# Nanobody variants against a bacterial HPr domain-containing protein

The target is a bacterial HPr domain-containing protein.

Target sequence: MKTVTVKLNTIDAVKNFVNIVSKYPFDIDLTSGRYVVDAKSIMGIFSLDLSKPIKVEIHSDNCDDLLKELEPFMEK

Starting nanobody, numbered sequentially along the chain: EVQLVESGGGLVQPGRSLTLSCAASGSISDDNLMGWYRQAPGKQRELVAAIYEGYTTYADSVKGRFTISRDNAKNSIYLQMNSLRPEDTALYYCARAHEYDLSKWYWGQGTQVTVSS

Predicted complex (target, then binder):
């Protein structure tokens, strides 16, 4: 399992993020505080507090392609 | 600038229904994230229902009883509230997300719903 942090502060960012993660067959979860939602569910993402960075939990060890596509959303 | 005006609140007995309306001052579309929030005295404001394109979501406490809808031609969203309970008593707010900053929302003034015998 791999974990990265992203910032999803616009409607377009959320739409693009969902389109990217939906291409992959493995489970991907988003965590904000105590809330956990499916990264492939756009309304689940909109229910999170998106003013803060969001933790992405990728349930695969073979996810280098996904990690590369997520780079534009990553926050240091 | 967006103005949101809620209406349809009132005092009702448990088990009854109400329909809330929210009129926006400008055009709304499927690309707008909009919803209903509520705040009971001494509580934090909480999400009740939201709509984006054809997708909806609801708080667990209202699922099966409340329905959000949008009519873009009337620049309005609605909340149909069925089987009302005393715990639904709150000030209900219409809200619309800023498209380019999801940390910011436009809010209405709210409409009071009171469910009491």
């Amino acid at each position: 399992m791999k974990t990265v942090t992203v910032k999803l502060n616009t409607i377009d960012a959320v739409k693009n993020f969902v389109n990217i993660v939906s291409k992959y067959p493995f489970d991907i979860d988003l965590t904000s505080g105590r809330y956990v939602v499916d990264a492939k569910s756009i309304m689940g993402i909109f229910s999170l507090d998106l003013s803060k960075p969001i933790k992405v939990e990728i349930h695969s060890d073979n996810c280098d392609d996904l990690l590369k596509e997520l780079e534009p959303f990553m926050e240091k | 600038e967006v103005q949101l005006v809620e209406s349809g609140g009132g005092l009702v007995q448990p088990g009854r229904s109400l329909t809330l309306s929210c009129a926006a001052s400008g055009s709304i579309s499927d690309d707008n994230l909009m919803g209903w929030y509520r705040q009971a005295p001494g509580k934090q404001r909480e999400l009740v229902a939201a709509i984006y394109e054809g997708y909806t979501t609801y708080a667990d406490s209202v699922k099966g009883r409340f329905t959000i809808s949008r009519d873009n031609a009337k620049n309005s969203i609605y909340l149909q509230m069925n089987s009302l309970r005393p715990e639904d008593t709150a000030l209900y707010y219409c809200a619309r997300a800023h498209e380019y900053d999801l940390s910011k929302w436009y809010w209405g003034q709210g409409t009071q719903v009171t469910v009491s015998s």

All structures and outcomes here are computed rather than measured, and real binding may differ.

## E to D at position 99, D to S at position 101

E to D at position 99 with D to S at position 101 leaves the nanobody a weaker predicted binder. In the starting CDR3 loop, E99 forms a backbone hydrogen bond with target I11, and D101 grazes target N9. The mutant has no reliable pose to show which replacement matters, and the starting design remains the baseline.

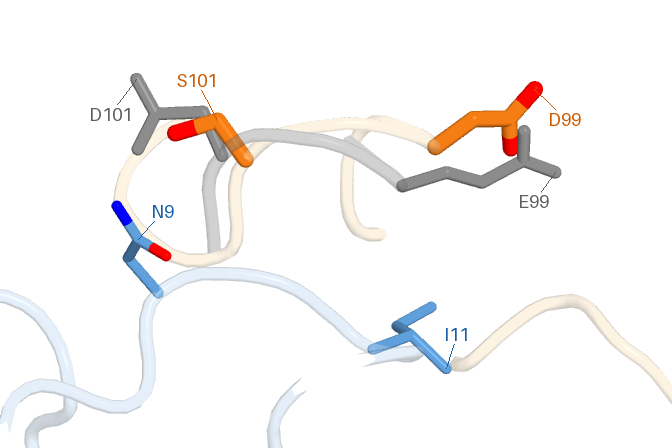
The replacements at positions 99 and 101, with old side chains gray, new ones orange, and target N9 and I11 blue. These views use one predicted model apiece and draw its polar contacts as dashes; only those that persist from model to model count as bonds in the text.

## T to Y at position 57, Y to W at position 100

Checked in silico, T to Y at position 57 with Y to W at position 100 looks neutral. In CDR2, Y57 keeps threonine's contact with target M43 and adds target S47, which binder L47 also reaches. Position 100 still only skims the target. The added contacts bring no net benefit, and neither replacement is kept.

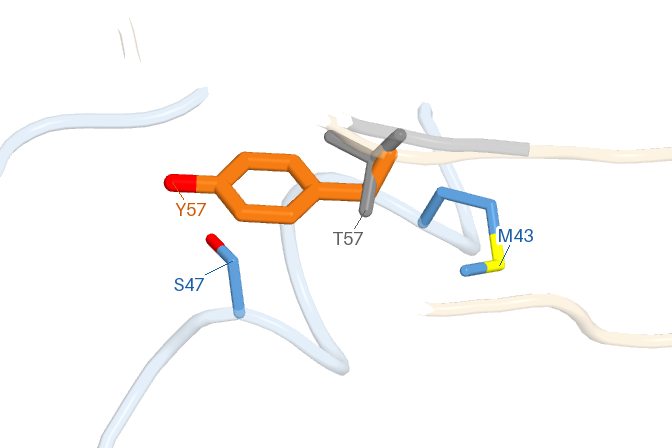
T to Y at position 57, with target M43 and S47.

## L to Y at position 33, D to E at position 101

L to Y at position 33 with D to E at position 101 is expected to leave binding about as tight. In CDR1, Y33 retains leucine's contact with target F46 and adds target M43, while position 101 stays peripheral. Binder D31 now lies near target D12, and their like charges may offset any gain. The baseline stands.

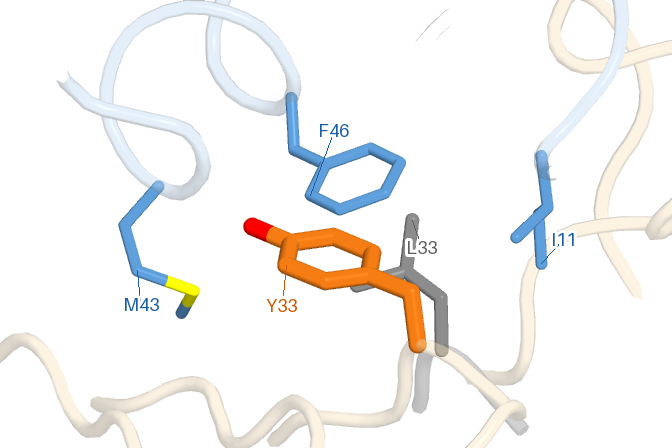
L to Y at position 33, with target I11, M43 and F46.

## L to W at position 33

L to W at position 33 makes a weaker binder in the model. Leucine rests against target F46, whereas the mutant cannot be placed with confidence. Tryptophan's double ring may be too bulky here.

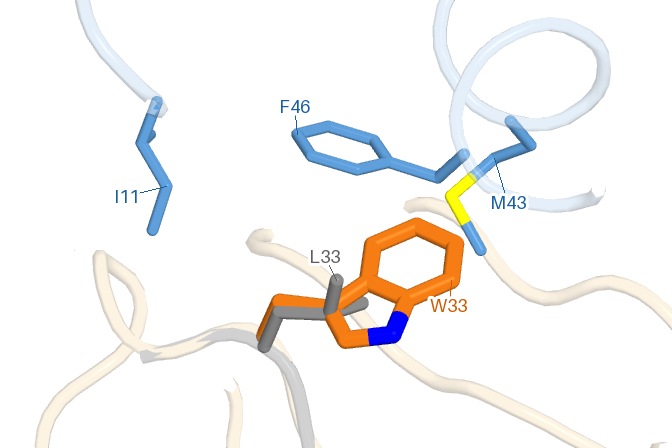
L to W at position 33, with target I11, M43 and F46.

## L to I at position 33

In silico, L to I at position 33 looks like a downgrade. The pose is again uncertain. Isoleucine matches leucine in size but branches nearer the backbone, suggesting that shape matters beside target F46.

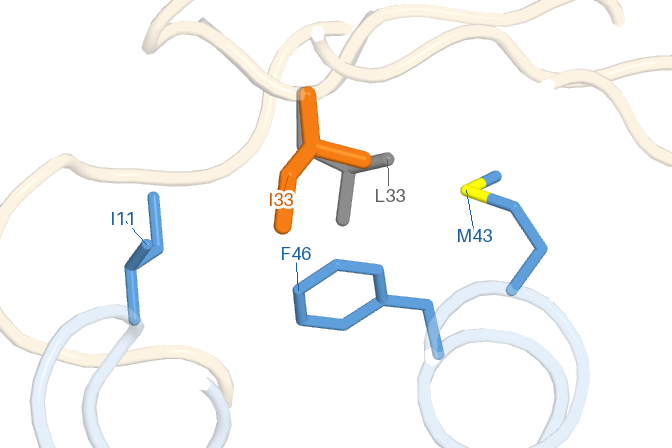
L to I at position 33, with target I11, M43 and F46.

## Y to E at position 52

Y to E at position 52 is predicted to leave the nanobody binding far less tightly. The CDR2 tyrosine lies against target helix residues I11, K15, I42, M43 and F46, and the mutant has no dependable pose. Trading a ring for a charge probably suits this largely hydrophobic patch poorly.

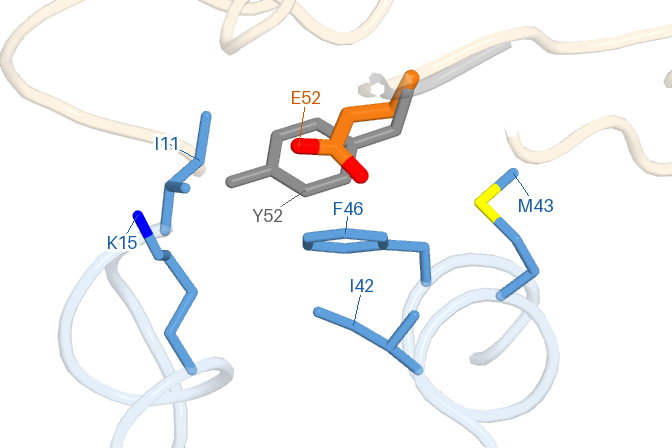
Y to E at position 52, laid onto the baseline pose, with target I11, K15, I42, M43 and F46.

## W to R at position 105

W to R at position 105 yields a stronger predicted binder and becomes the baseline. In CDR3, W105 has no consistent target contact, and R105 only brushes target F46. So light a contact does not explain the gain.

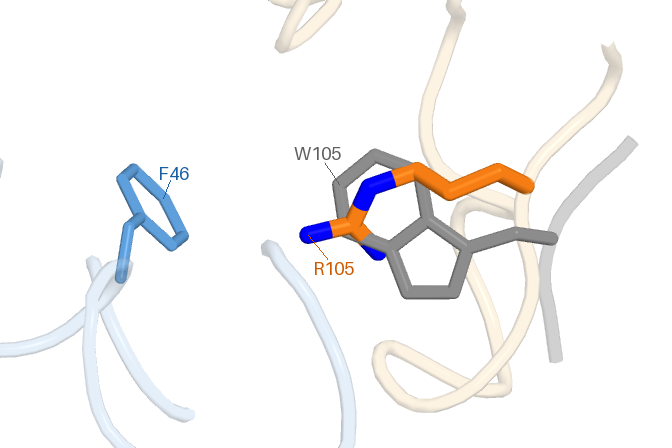
W to R at position 105, with target F46.

## D to S at position 31, G to D at position 54

Computationally, D to S at position 31 with G to D at position 54 makes little difference. Binder D31 forms a salt bridge with target K15, whereas S31 merely grazes target I11. Position 54 makes no steady contact either way. The bridge appears dispensable in this pairing, and the baseline is unchanged.

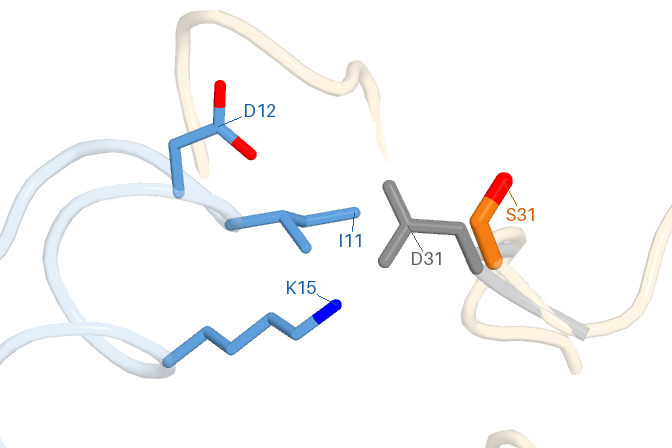
D to S at position 31, with target I11, D12 and K15.

## Y to F at position 52, Y to L at position 55

Y to F at position 52 with Y to L at position 55 is expected to tighten binding, and both carry forward. The baseline's Y52 contacts target I11, I42 and F46, and F52 extends this to target K15 and M43. L55 keeps target M43 but gives up target I42. Dropping the hydroxyl at 52 may suit the nonpolar surface, though neither replacement is tested alone.

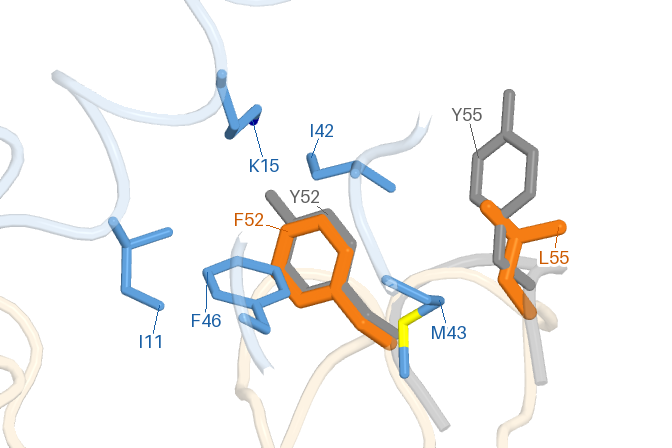
The replacements at positions 52 and 55, with target I11, K15, I42, M43 and F46.

## F to K at position 52, E to Q at position 53

F to K at position 52 with E to Q at position 53 leaves a far weaker predicted binder. The mutant, which has no reliable pose, lacks both the ring covering the hydrophobic patch and the charge that pairs E53 with target K15. Either loss could contribute.

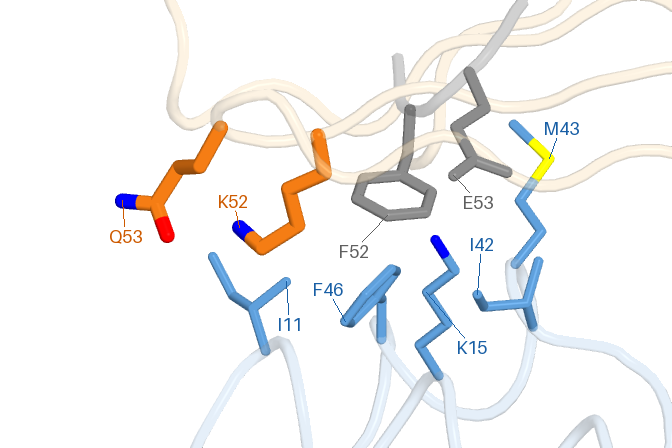
The replacements at positions 52 and 53, with target I11, K15, I42, M43 and F46.

## A to K at position 50, D to T at position 101

Checked in silico, A to K at position 50 with D to T at position 101 looks like a step down. Binder A50 skims target M43, whereas K50 hydrogen-bonds to the backbone of target F46. Position 101 stays marginal. Binder T57 loses its packing against target M43, which may outweigh the new bond.

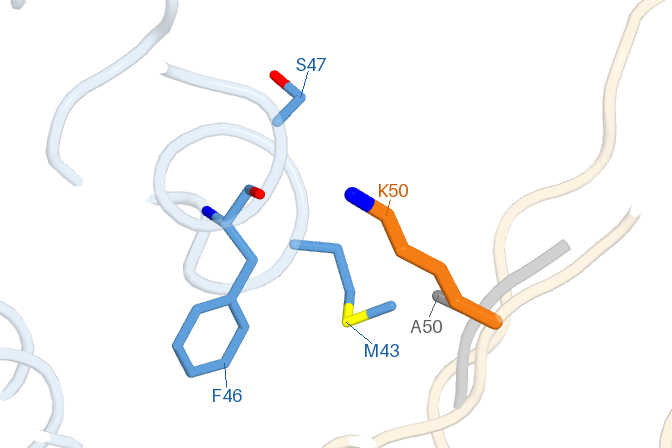
A to K at position 50, with target M43, F46 and S47.

## L to Y at position 55, Y to Q at position 100

L to Y at position 55 with Y to Q at position 100 is predicted to tighten binding, giving a new baseline. The restored Y55 spans target I42 and M43, where leucine reaches only the latter. Q100, like tyrosine, brushes target N9 and T10. Binder F52 loses target M43, and binder E53 loses its salt bridge. Broader packing at 55 may compensate, but Q100 could also contribute.

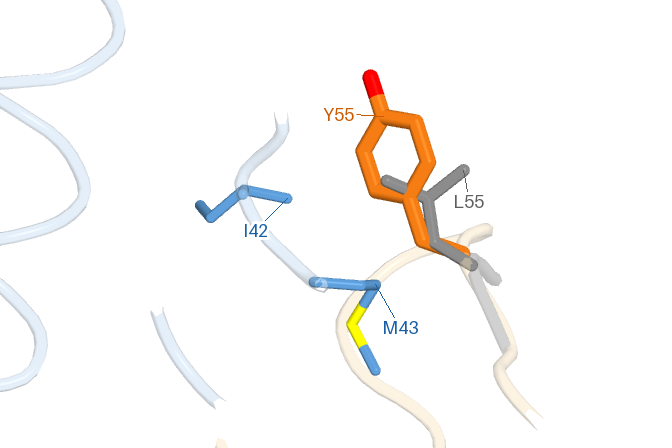
L to Y at position 55, with target I42 and M43.

## F to Y at position 52, Y to D at position 55

F to Y at position 52 with Y to D at position 55 gives a weaker modelled binder. Position 52 keeps its contacts, but the short, charged D55 loses target I42 and holds only target M43. Binder D31 also approaches target D12, so reduced packing and repulsion are both plausible causes.

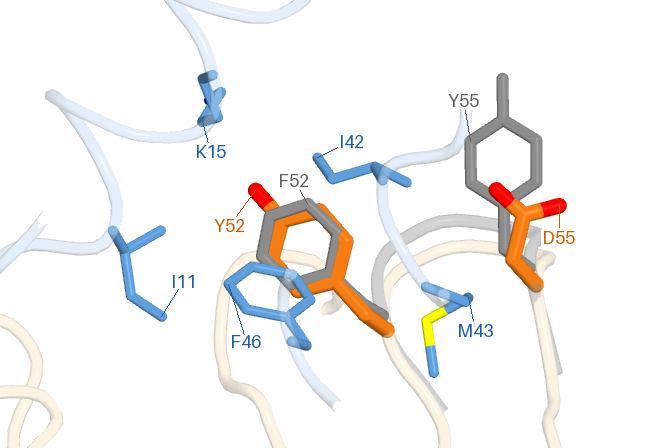
The replacements at positions 52 and 55, with target I11, K15, I42, M43 and F46.

## L to A at position 102

In silico, L to A at position 102 looks like a downgrade. This CDR3 leucine nestles among target N9, T10, I11, F46 and L50. Alanine keeps the backbone hydrogen bond to target N9 but packs only against target T10, and binder E99 loses its packing with target I11. A methyl group probably underfills the site.

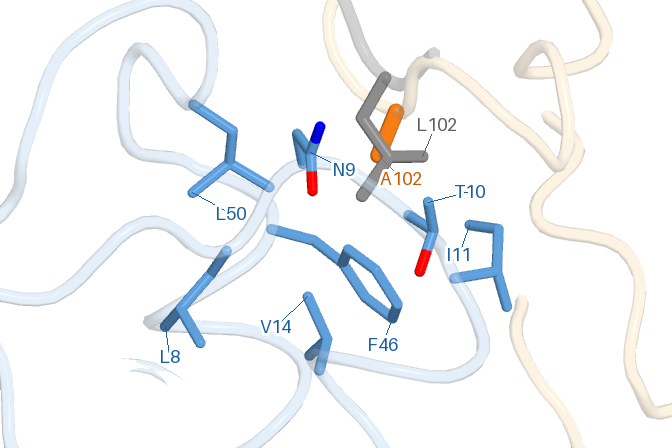
L to A at position 102, with target L8, N9, T10, I11, V14, F46 and L50.

## E to S at position 53, L to Q at position 102

E to S at position 53 with L to Q at position 102 is expected to leave binding far looser. S53 gives up only a faint contact with target K15. Q102 retains the backbone bond and target I11 and L50, but stops packing against target N9, T10 and F46. A polar amide in this hydrophobic site is the likelier cause, though it is not isolated.

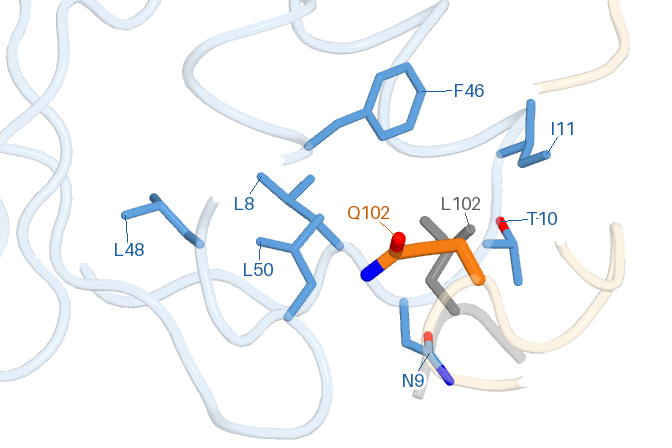
L to Q at position 102, with target L8, N9, T10, I11, F46, L48 and L50.

## F to Y at position 52, T to V at position 57

F to Y at position 52 with T to V at position 57 leaves a weaker predicted binder. Y52 gains target M43 and V57 keeps it, so packing does not explain the decline. Binder D31 again nears target D12, a possible penalty, although an earlier neutral mutant shares this feature.

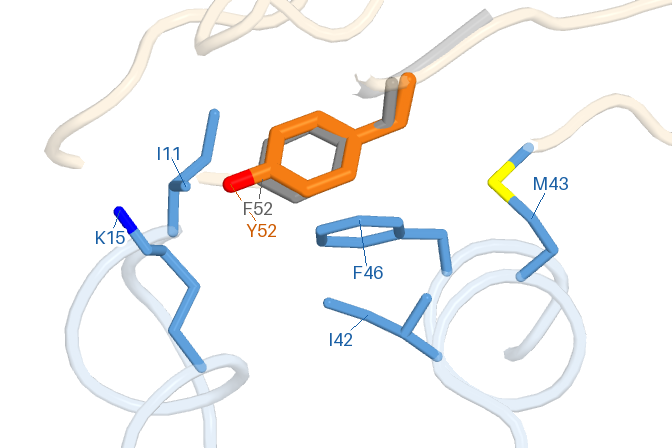
F to Y at position 52, with target I11, K15, I42, M43 and F46.

## T to R at position 56, L to F at position 102

Computationally, T to R at position 56 with L to F at position 102 looks like a large downgrade. R56 loses threonine's light contact with target M43. F102 keeps leucine's contacts and adds target L8 and V14 and further hydrogen bonding to target N9, but binder S103 loses target S51. The larger ring may displace CDR3, although the arginine could also be responsible.

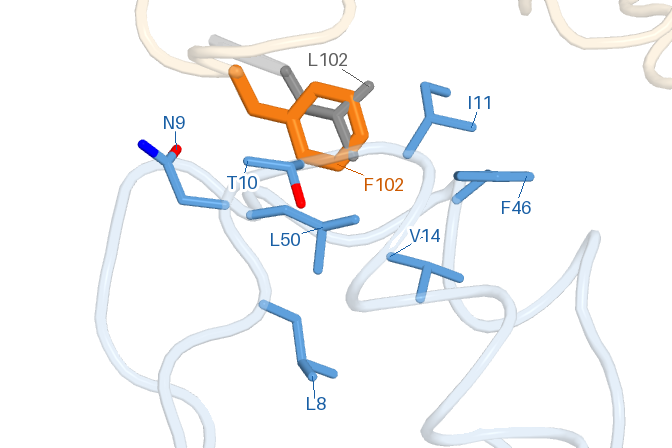
L to F at position 102, with target L8, N9, T10, I11, V14, F46 and L50.

## The final design and what the predictions favor

The best design carries Y to F at position 52, Y to Q at position 100 and W to R at position 105. It has a confidently modelled interface and is predicted to bind far better than the start.

Final sequence: EVQLVESGGGLVQPGRSLTLSCAASGSISDDNLMGWYRQAPGKQRELVAAIFEGYTTYADSVKGRFTISRDNAKNSIYLQMNSLRPEDTALYYCARAHEQDLSKRYWGQGTQVTVSS

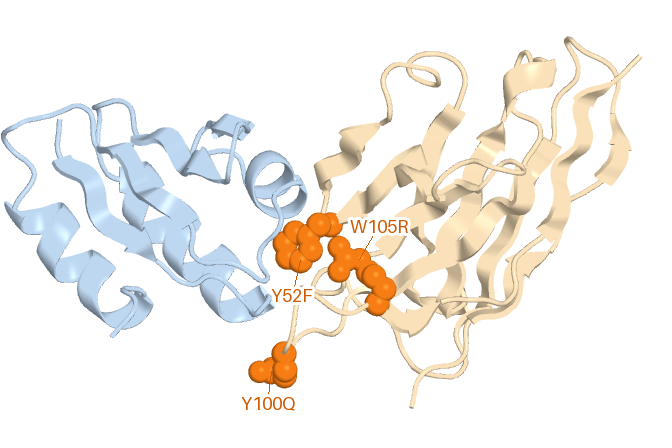
The final complex, with the target pale blue, the binder pale orange and side chains that differ from the start as orange spheres.

The predictions favor hydrophobic coverage of target I11, I42, M43 and F46. On the binder, this means an aromatic ring at 52, probably phenylalanine, with tyrosine at 55 and leucine at 102. Position 33 accepts leucine and apparently tyrosine. Backbone hydrogen bonds from binder E99 and L102, and packing by binder T57 and S103, support this core. Arginine is preferred to tryptophan at 105, for reasons the contacts leave open.

The predictions disfavor tryptophan or isoleucine at 33 and alanine at 102. They also argue against a charge at 52 and, from paired replacements only, against lysine at 50, aspartate at 55, and glutamine or phenylalanine at 102. Side chains that fit without disturbing their neighbours appear to matter more than added contacts.